# Side-chain swaps in a minibinder against a Malassezia inhibitor I9 domain-containing protein

The target was an inhibitor I9 domain-containing protein from Malassezia.

Target sequence: MQSFVIIFKDGVPDAELDRQAQRVSELGGEIAHRYTASFLRGFSARLPDSLAEQLRQETEGQRHPTIDYIEPDQPMKMQ

Starting binder sequence: QSEEEEMREYLDYLEINLDWIEENYFKPERRKPVKSALRLVFMILDKILKFIAENGGFSDEVKDRANSLMSRAEAVLQ

All structures and outcomes reported here were predicted computationally, and none was verified by measurement.

## Y10H

Binder Y10, on helix 1, lay against target A37, F39, L40 and M78. Swapping it for histidine reduced predicted binding relative to the reference, meaning the best design so far, here the starting sequence. The variant could not be placed reliably on the target. A smaller, more polar ring probably covered this hydrophobic patch less well.

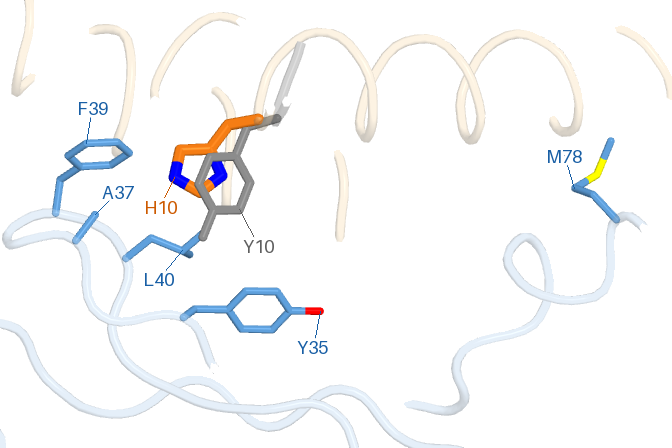
Y10H beside target Y35, A37, F39, L40 and M78, with the old side chain gray, the new one orange and target residues blue. In every panel, a dashed line is a polar contact in that particular model; the text counts only contacts that most of the models share.

## Y10E

The same tyrosine was next replaced by glutamate. Predicted affinity decreased, and the binding mode was again uncertain. Burying a carboxylate among nonpolar groups is costly, and both swaps suggested that the site preferred a large, mostly nonpolar ring.

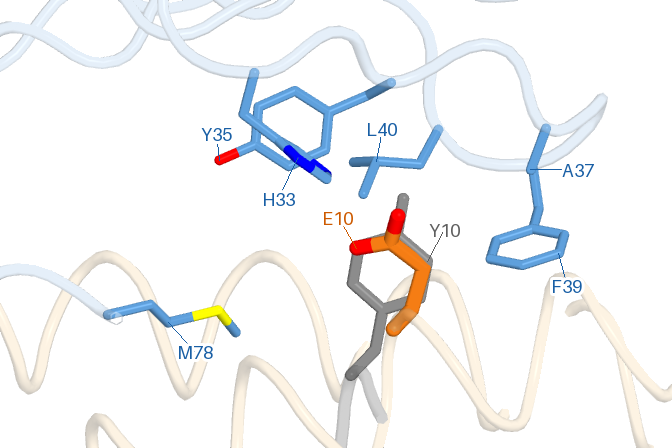
Y10E with target H33, Y35, A37, F39, L40 and M78.

## E6I

Binder E6, which only grazed target A37 from helix 1, became isoleucine. Predicted binding was essentially unchanged, and the swap was not kept. The isoleucine reached target F39, but extra nonpolar contact there apparently added little.

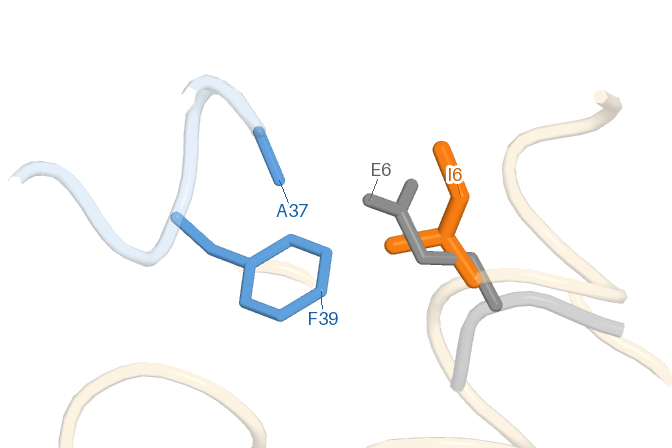
E6I near target A37 and F39.

## F51L

On helix 2, binder F51 rested against target F39 and was exchanged for leucine. This lowered predicted affinity. No dependable complex emerged, although leucine may have lacked the reach and flat face needed to meet the target ring.

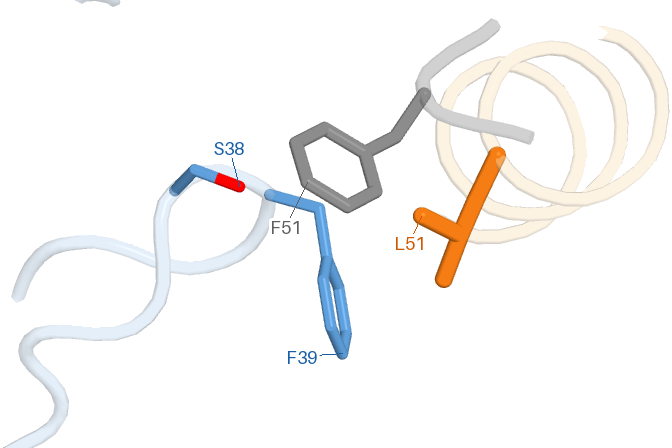
F51L beside target S38 and F39.

## M7N/Y13L/R39W

This design altered binder M7, which contacted target F39; Y13, which touched target M78 and hydrogen-bonded to D73; and R39, which formed a salt bridge with target E71. Predicted binding was reduced. The pose was unresolved, and the cost could have come from lost nonpolar packing, lost polar pairing or both.

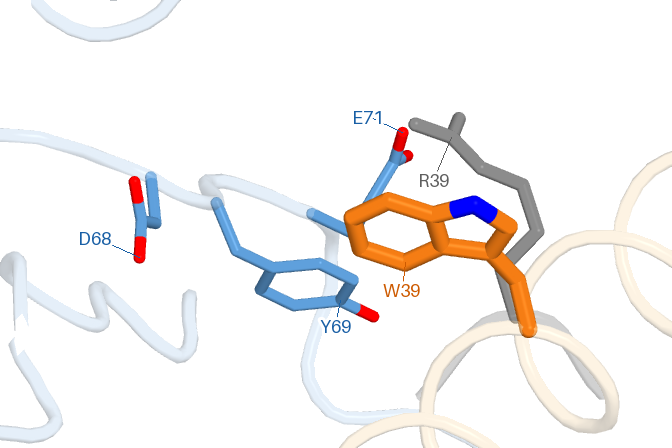
R39W overlaid on the reference pose, with target D68, Y69 and E71.

## N17E/R39W

Binder N17, which brushed target Q74 and M76, became glutamate, while R39, the partner of target E71, again became tryptophan. Predicted affinity fell, with no trustworthy placement of the binder. Removal of the salt bridge was a plausible cause shared with the previous design, but R39W was never tested alone.

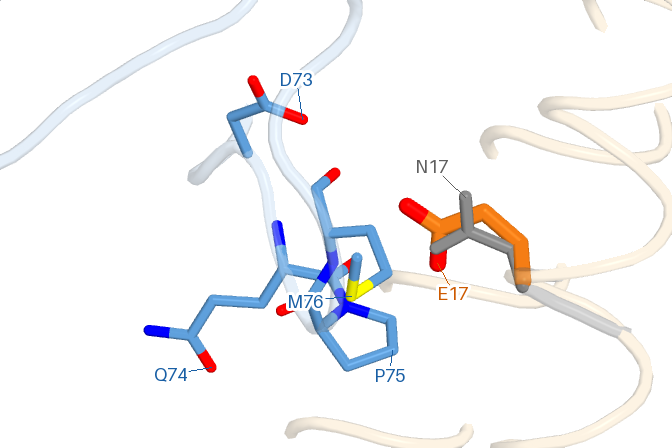
N17E overlaid on the reference pose, with target D73, Q74, P75 and M76.

## W20E/P33E/M43I

Before these swaps, binder W20 on helix 1 lay on target P75. On helix 2, P33 skimmed target Q74, and M43 contacted target I7 and Y69. Predicted affinity increased greatly, and this design became the reference.

The binder settled into a shifted pose, with E20 against target M76 and K77, E33 against target M76, and I43 against target Y69 and E71. Binder I21 also met target M76, binder N17 hydrogen-bonded to that residue's backbone, and binder E3 bonded to target S38. Binder Y13 left target D73 and M78, and binder L40 no longer packed against target Y69. Closer enclosure of target M76 may have driven the gain, though no single swap could be credited.

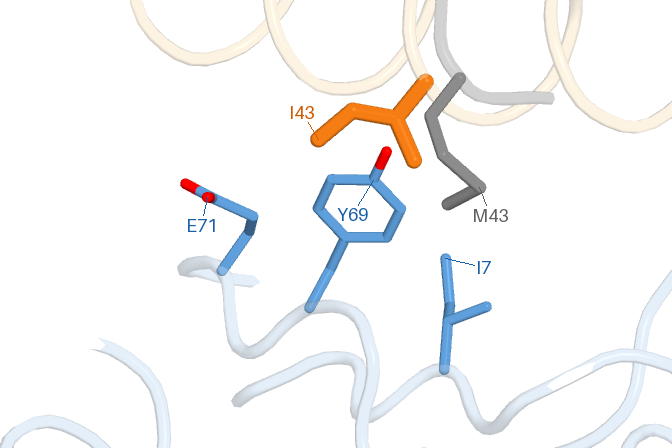
M43I with target I7, Y69 and E71.

## E3D

Binder E3, hydrogen-bonded to target S38 from the start of helix 1, was shortened to aspartate. Predicted binding improved, and the swap was carried forward. D3 kept the bond, while binder S36 gained packing against target Q74. The shorter side chain perhaps gave up less freedom in making the same interaction.

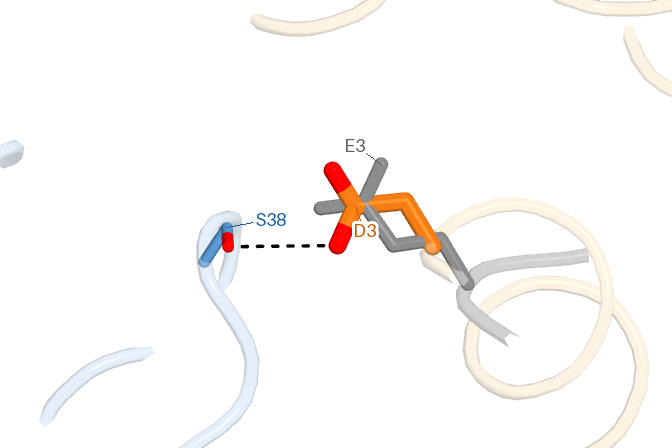
E3D beside target S38.

## M7L/S36N/K50R

Binder M7 touched target F39, binder S36 packed and hydrogen-bonded with target Q74, and binder K50 had no lasting partner. Swapping all three decreased predicted affinity. L7 and N36 kept their predecessors' contacts and R50 remained unengaged, so the contacts did not explain the loss.

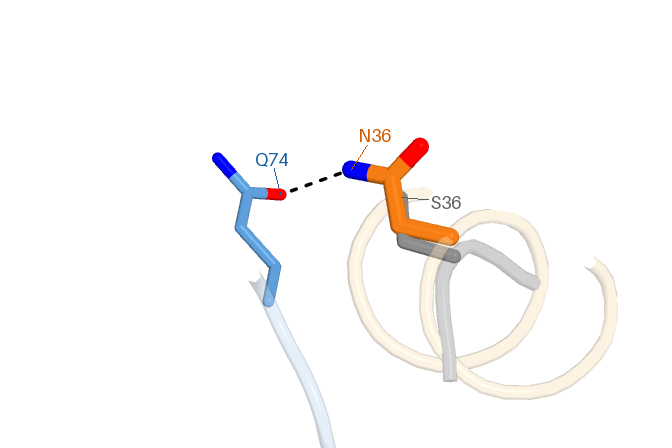
S36N beside target Q74.

## M7I/Y10F/K47N

Binder M7 and Y10 both lay on target F39, with Y10 also covering target L40. Binder K47, on helix 2, touched that leucine too, formed salt bridges with target D10 and D68, and hydrogen-bonded to the backbone of target F8. With the three swaps, predicted binding was sharply reduced.

I7 and F10 preserved their packing, and F10 added target Y35. N47 still touched target L40 and bonded to target Y69, but the salt bridges and backbone bond disappeared, as did the bond from binder D3 to target S38. Losing lysine's charge and reach was the likeliest cause, although it was not isolated.

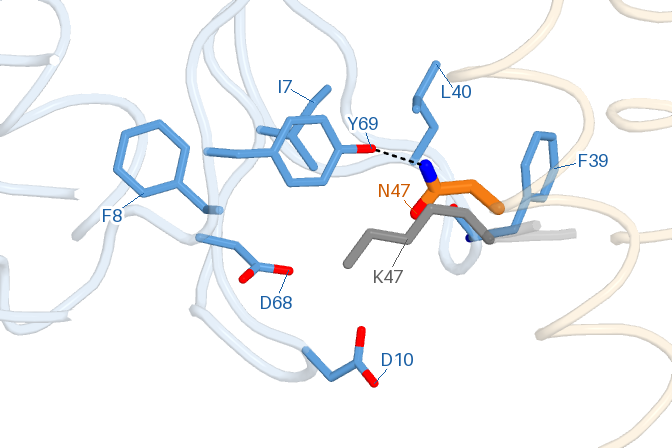
K47N among target I7, F8, D10, F39, L40, D68 and Y69.

## R30Q/S36N

Binder R30, a loop residue in marginal contact with target M76, was swapped along with S36, the hydrogen-bond partner of target Q74. A large decrease in predicted affinity followed. Q30 lay against target M76 and K77 and bonded to the K77 backbone, while N36 moved to target P72. Binder N17 lost its bond to the target M76 backbone and binder A37 left target P75, suggesting that the new contacts displaced more useful ones.

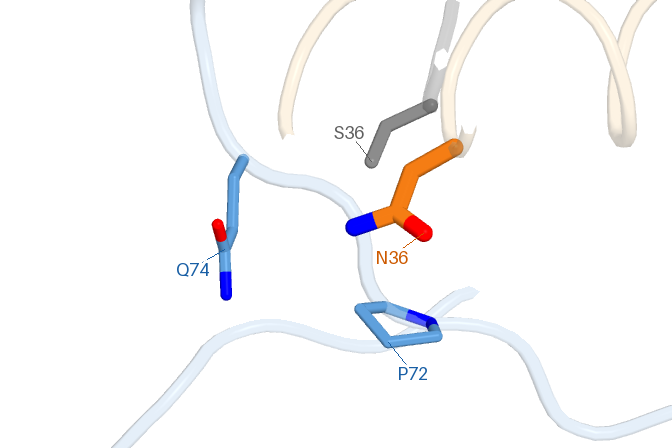
S36N with target P72 and Q74.

## E23A/S36N

Here the swap at binder S36, opposite target Q74, was paired with one at E23, a helix 1 residue without a stable target contact. Predicted affinity rose, and both swaps entered the reference. N36 retained the packing and hydrogen bond with target Q74, and A23 stayed unengaged. The contacts offered no explanation, although alanine's preference for helices may have helped.

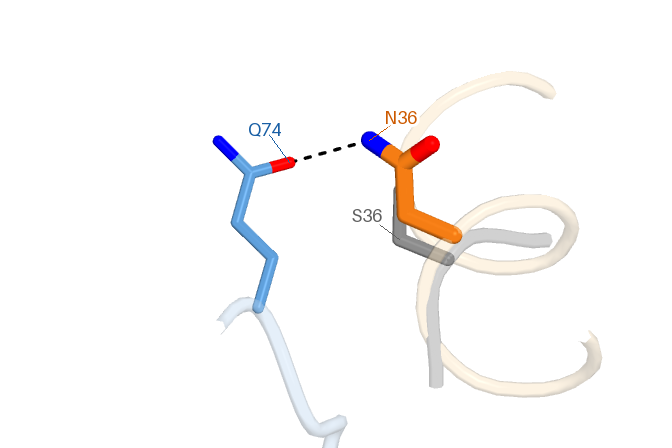
S36N next to target Q74.

## R30Q

Binder R30, still at the fringe of target M76, was now changed to glutamine alone. Predicted binding was greatly reduced. Q30 made no persistent contact; binder N17 lost its bond to the target K77 backbone, and binder I21 left target M76. Binder Y13 traded target Q79 for M78, and binder Y10 gained target Y35. Since both R30Q designs disturbed N17, the arginine probably supported this region indirectly.

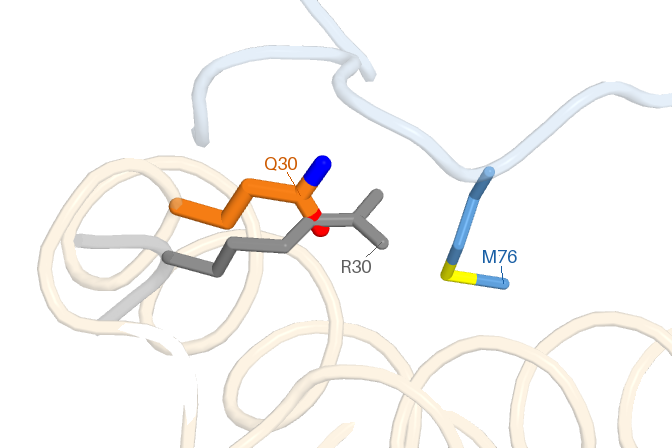
R30Q near target M76.

## D3L/I48M

Binder D3 hydrogen-bonded to target S38, and binder I48 sat against target F39. Exchanging them for leucine and methionine strongly decreased predicted affinity. L3 scarcely reached target S38, whereas M48 stayed on target F39. Binder E6 lost contact with that ring, and binder K47 lost its bond to the target F8 backbone. Either swap could have unsettled this end of the interface.

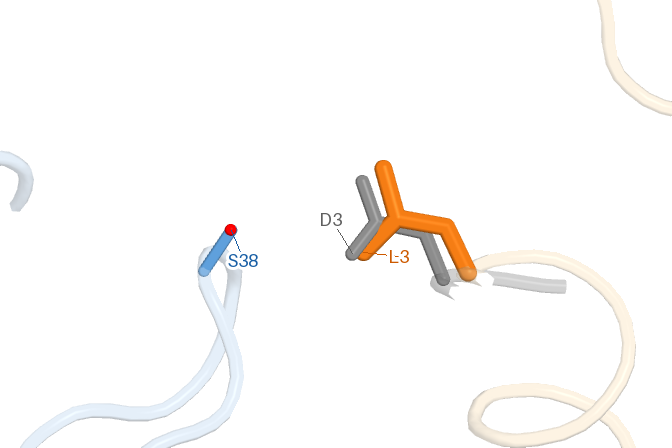
D3L beside target S38.

## I21V

Binder I21, which contacted target M76 from helix 1, was trimmed to valine. Predicted binding improved, making this design the reference. V21 only grazed the methionine, but binder N17 gained packing with target P75, and binder Y10 with target Y35. The smaller residue may have let the helix seat better. The bond between binder D3 and target S38 vanished, so it appeared dispensable.

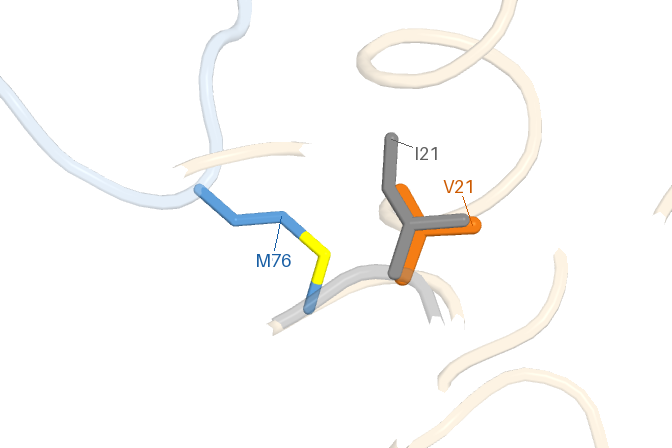
I21V beside target M76.

## L40M

Binder L40, on helix 2, fitted against target V5 and P75. With methionine in its place, predicted affinity dropped steeply. No reliable pose was found; the longer, more flexible chain may have filled the site less well than branched leucine.

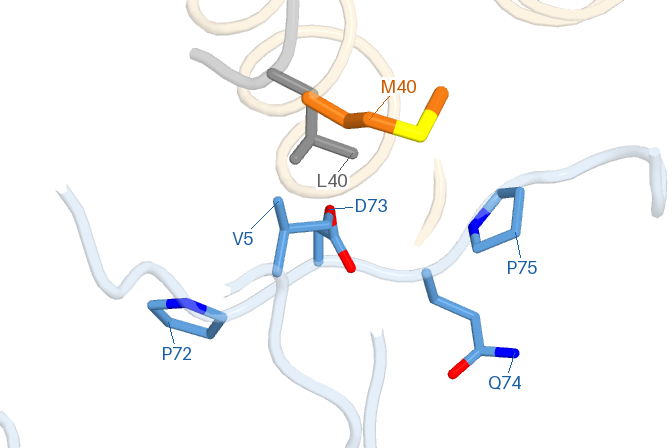
Binder L40M with target V5, P72, D73, Q74 and P75.

## L40Y

Tyrosine then replaced the same leucine opposite target V5 and P75. Predicted binding was again much reduced. Y40 touched target D73 and P75 but not V5, binder R39 lost its salt bridge with target E71, and binder K47 left target Y69. New hydrogen bonds from binder D3 and Y13 did not compensate. Both replacements pointed to a site that required a compact hydrophobic shape.

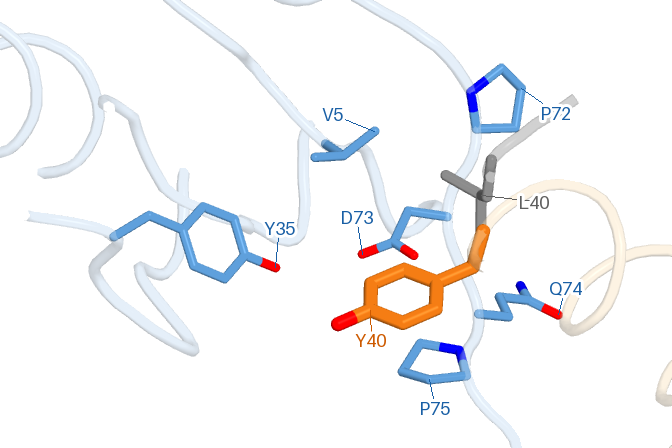
Binder L40Y with target V5, Y35, P72, D73, Q74 and P75.

## D46M

Binder D46, hydrogen-bonded from helix 2 to target Y69, became methionine. The design showed a large loss of predicted affinity. M46 found no steady partner, and binder Y13, I16 and N17 lost packing along the target's C-terminal segment. Gains elsewhere, including a salt bridge from binder K50 to target D10, were insufficient. The aspartate's bond probably helped fix the binder's orientation.

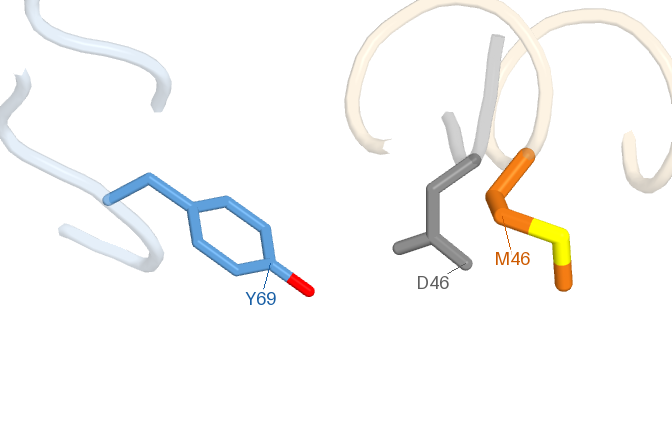
D46M beside target Y69.

## N17V

Binder N17 lay against target P75 and K77 and hydrogen-bonded to the backbone of target M76 and K77. Its replacement by valine reduced predicted binding severely. V17 touched only target Q74, and binder Y10, Y13 and I16 lost contacts, although binder D3, A37 and L40 gained some. A valine side chain cannot hydrogen-bond, so the target's tail was probably held more loosely.

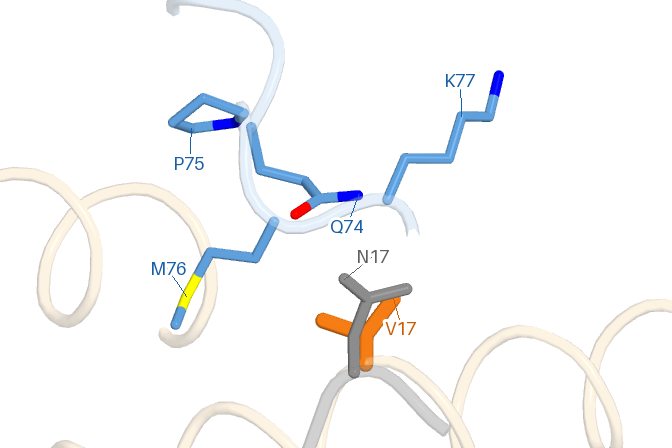
N17V with target Q74, P75, M76 and K77.

## E3D/W20E/I21V/E23A/P33E/S36N/M43I

The best design was the reference established by I21V. It carried these seven swaps, had a confidently modelled interface, and far exceeded the starting binder in predicted affinity.

Final binder sequence: QSDEEEMREYLDYLEINLDEVEANYFKPERRKEVKNALRLVFIILDKILKFIAENGGFSDEVKDRANSLMSRAEAVLQ

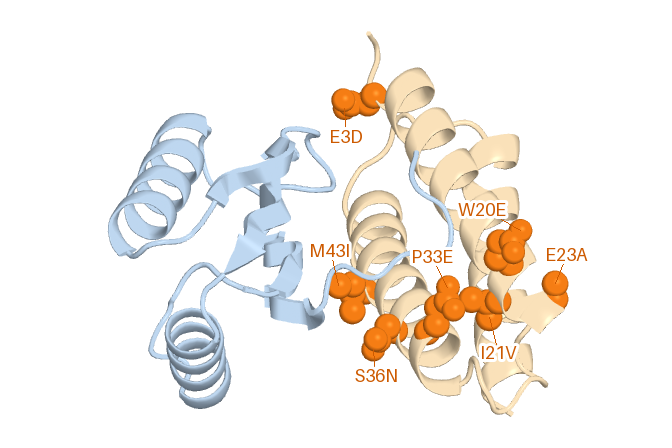
The final complex, with the target pale blue, the binder pale orange and side chains that differ from the start as orange spheres.

## What the predictions favored

Around target F39 and L40, the predictions favored nonpolar cover, supplied by binder M7, Y10, I44, I48 and F51. Large aromatic side chains were preferred at binder positions 10 and 51, whereas isoleucine at position 6 brought no benefit.

Along the target's strands, they favored compact hydrophobic residues bordered by polar partners. Binder L40 met target V5 and P75, and binder I43 met target Y69 and E71. Beside them, binder D46 bonded to target Y69, while the long, positive side chains of binder K47 and R39 paired with target D10 and D68, and with E71, respectively. Evidence for I43, K47 and R39 came only from combined swaps.

At the target's tail, P75 to K77, the preferred binder offered an asparagine at position 17 to bond with the backbone, and surrounded target M76 with E20, N24, E33, V34 and A37. Valine was preferred to isoleucine at binder position 21, and arginine to glutamine at position 30, despite little direct contact.

The predictions argued against smaller polar residues at binder position 10, leucine at 51, longer or bulkier residues at 40, and hydrophobic replacements for the hydrogen-bonding residues at 17 and 46.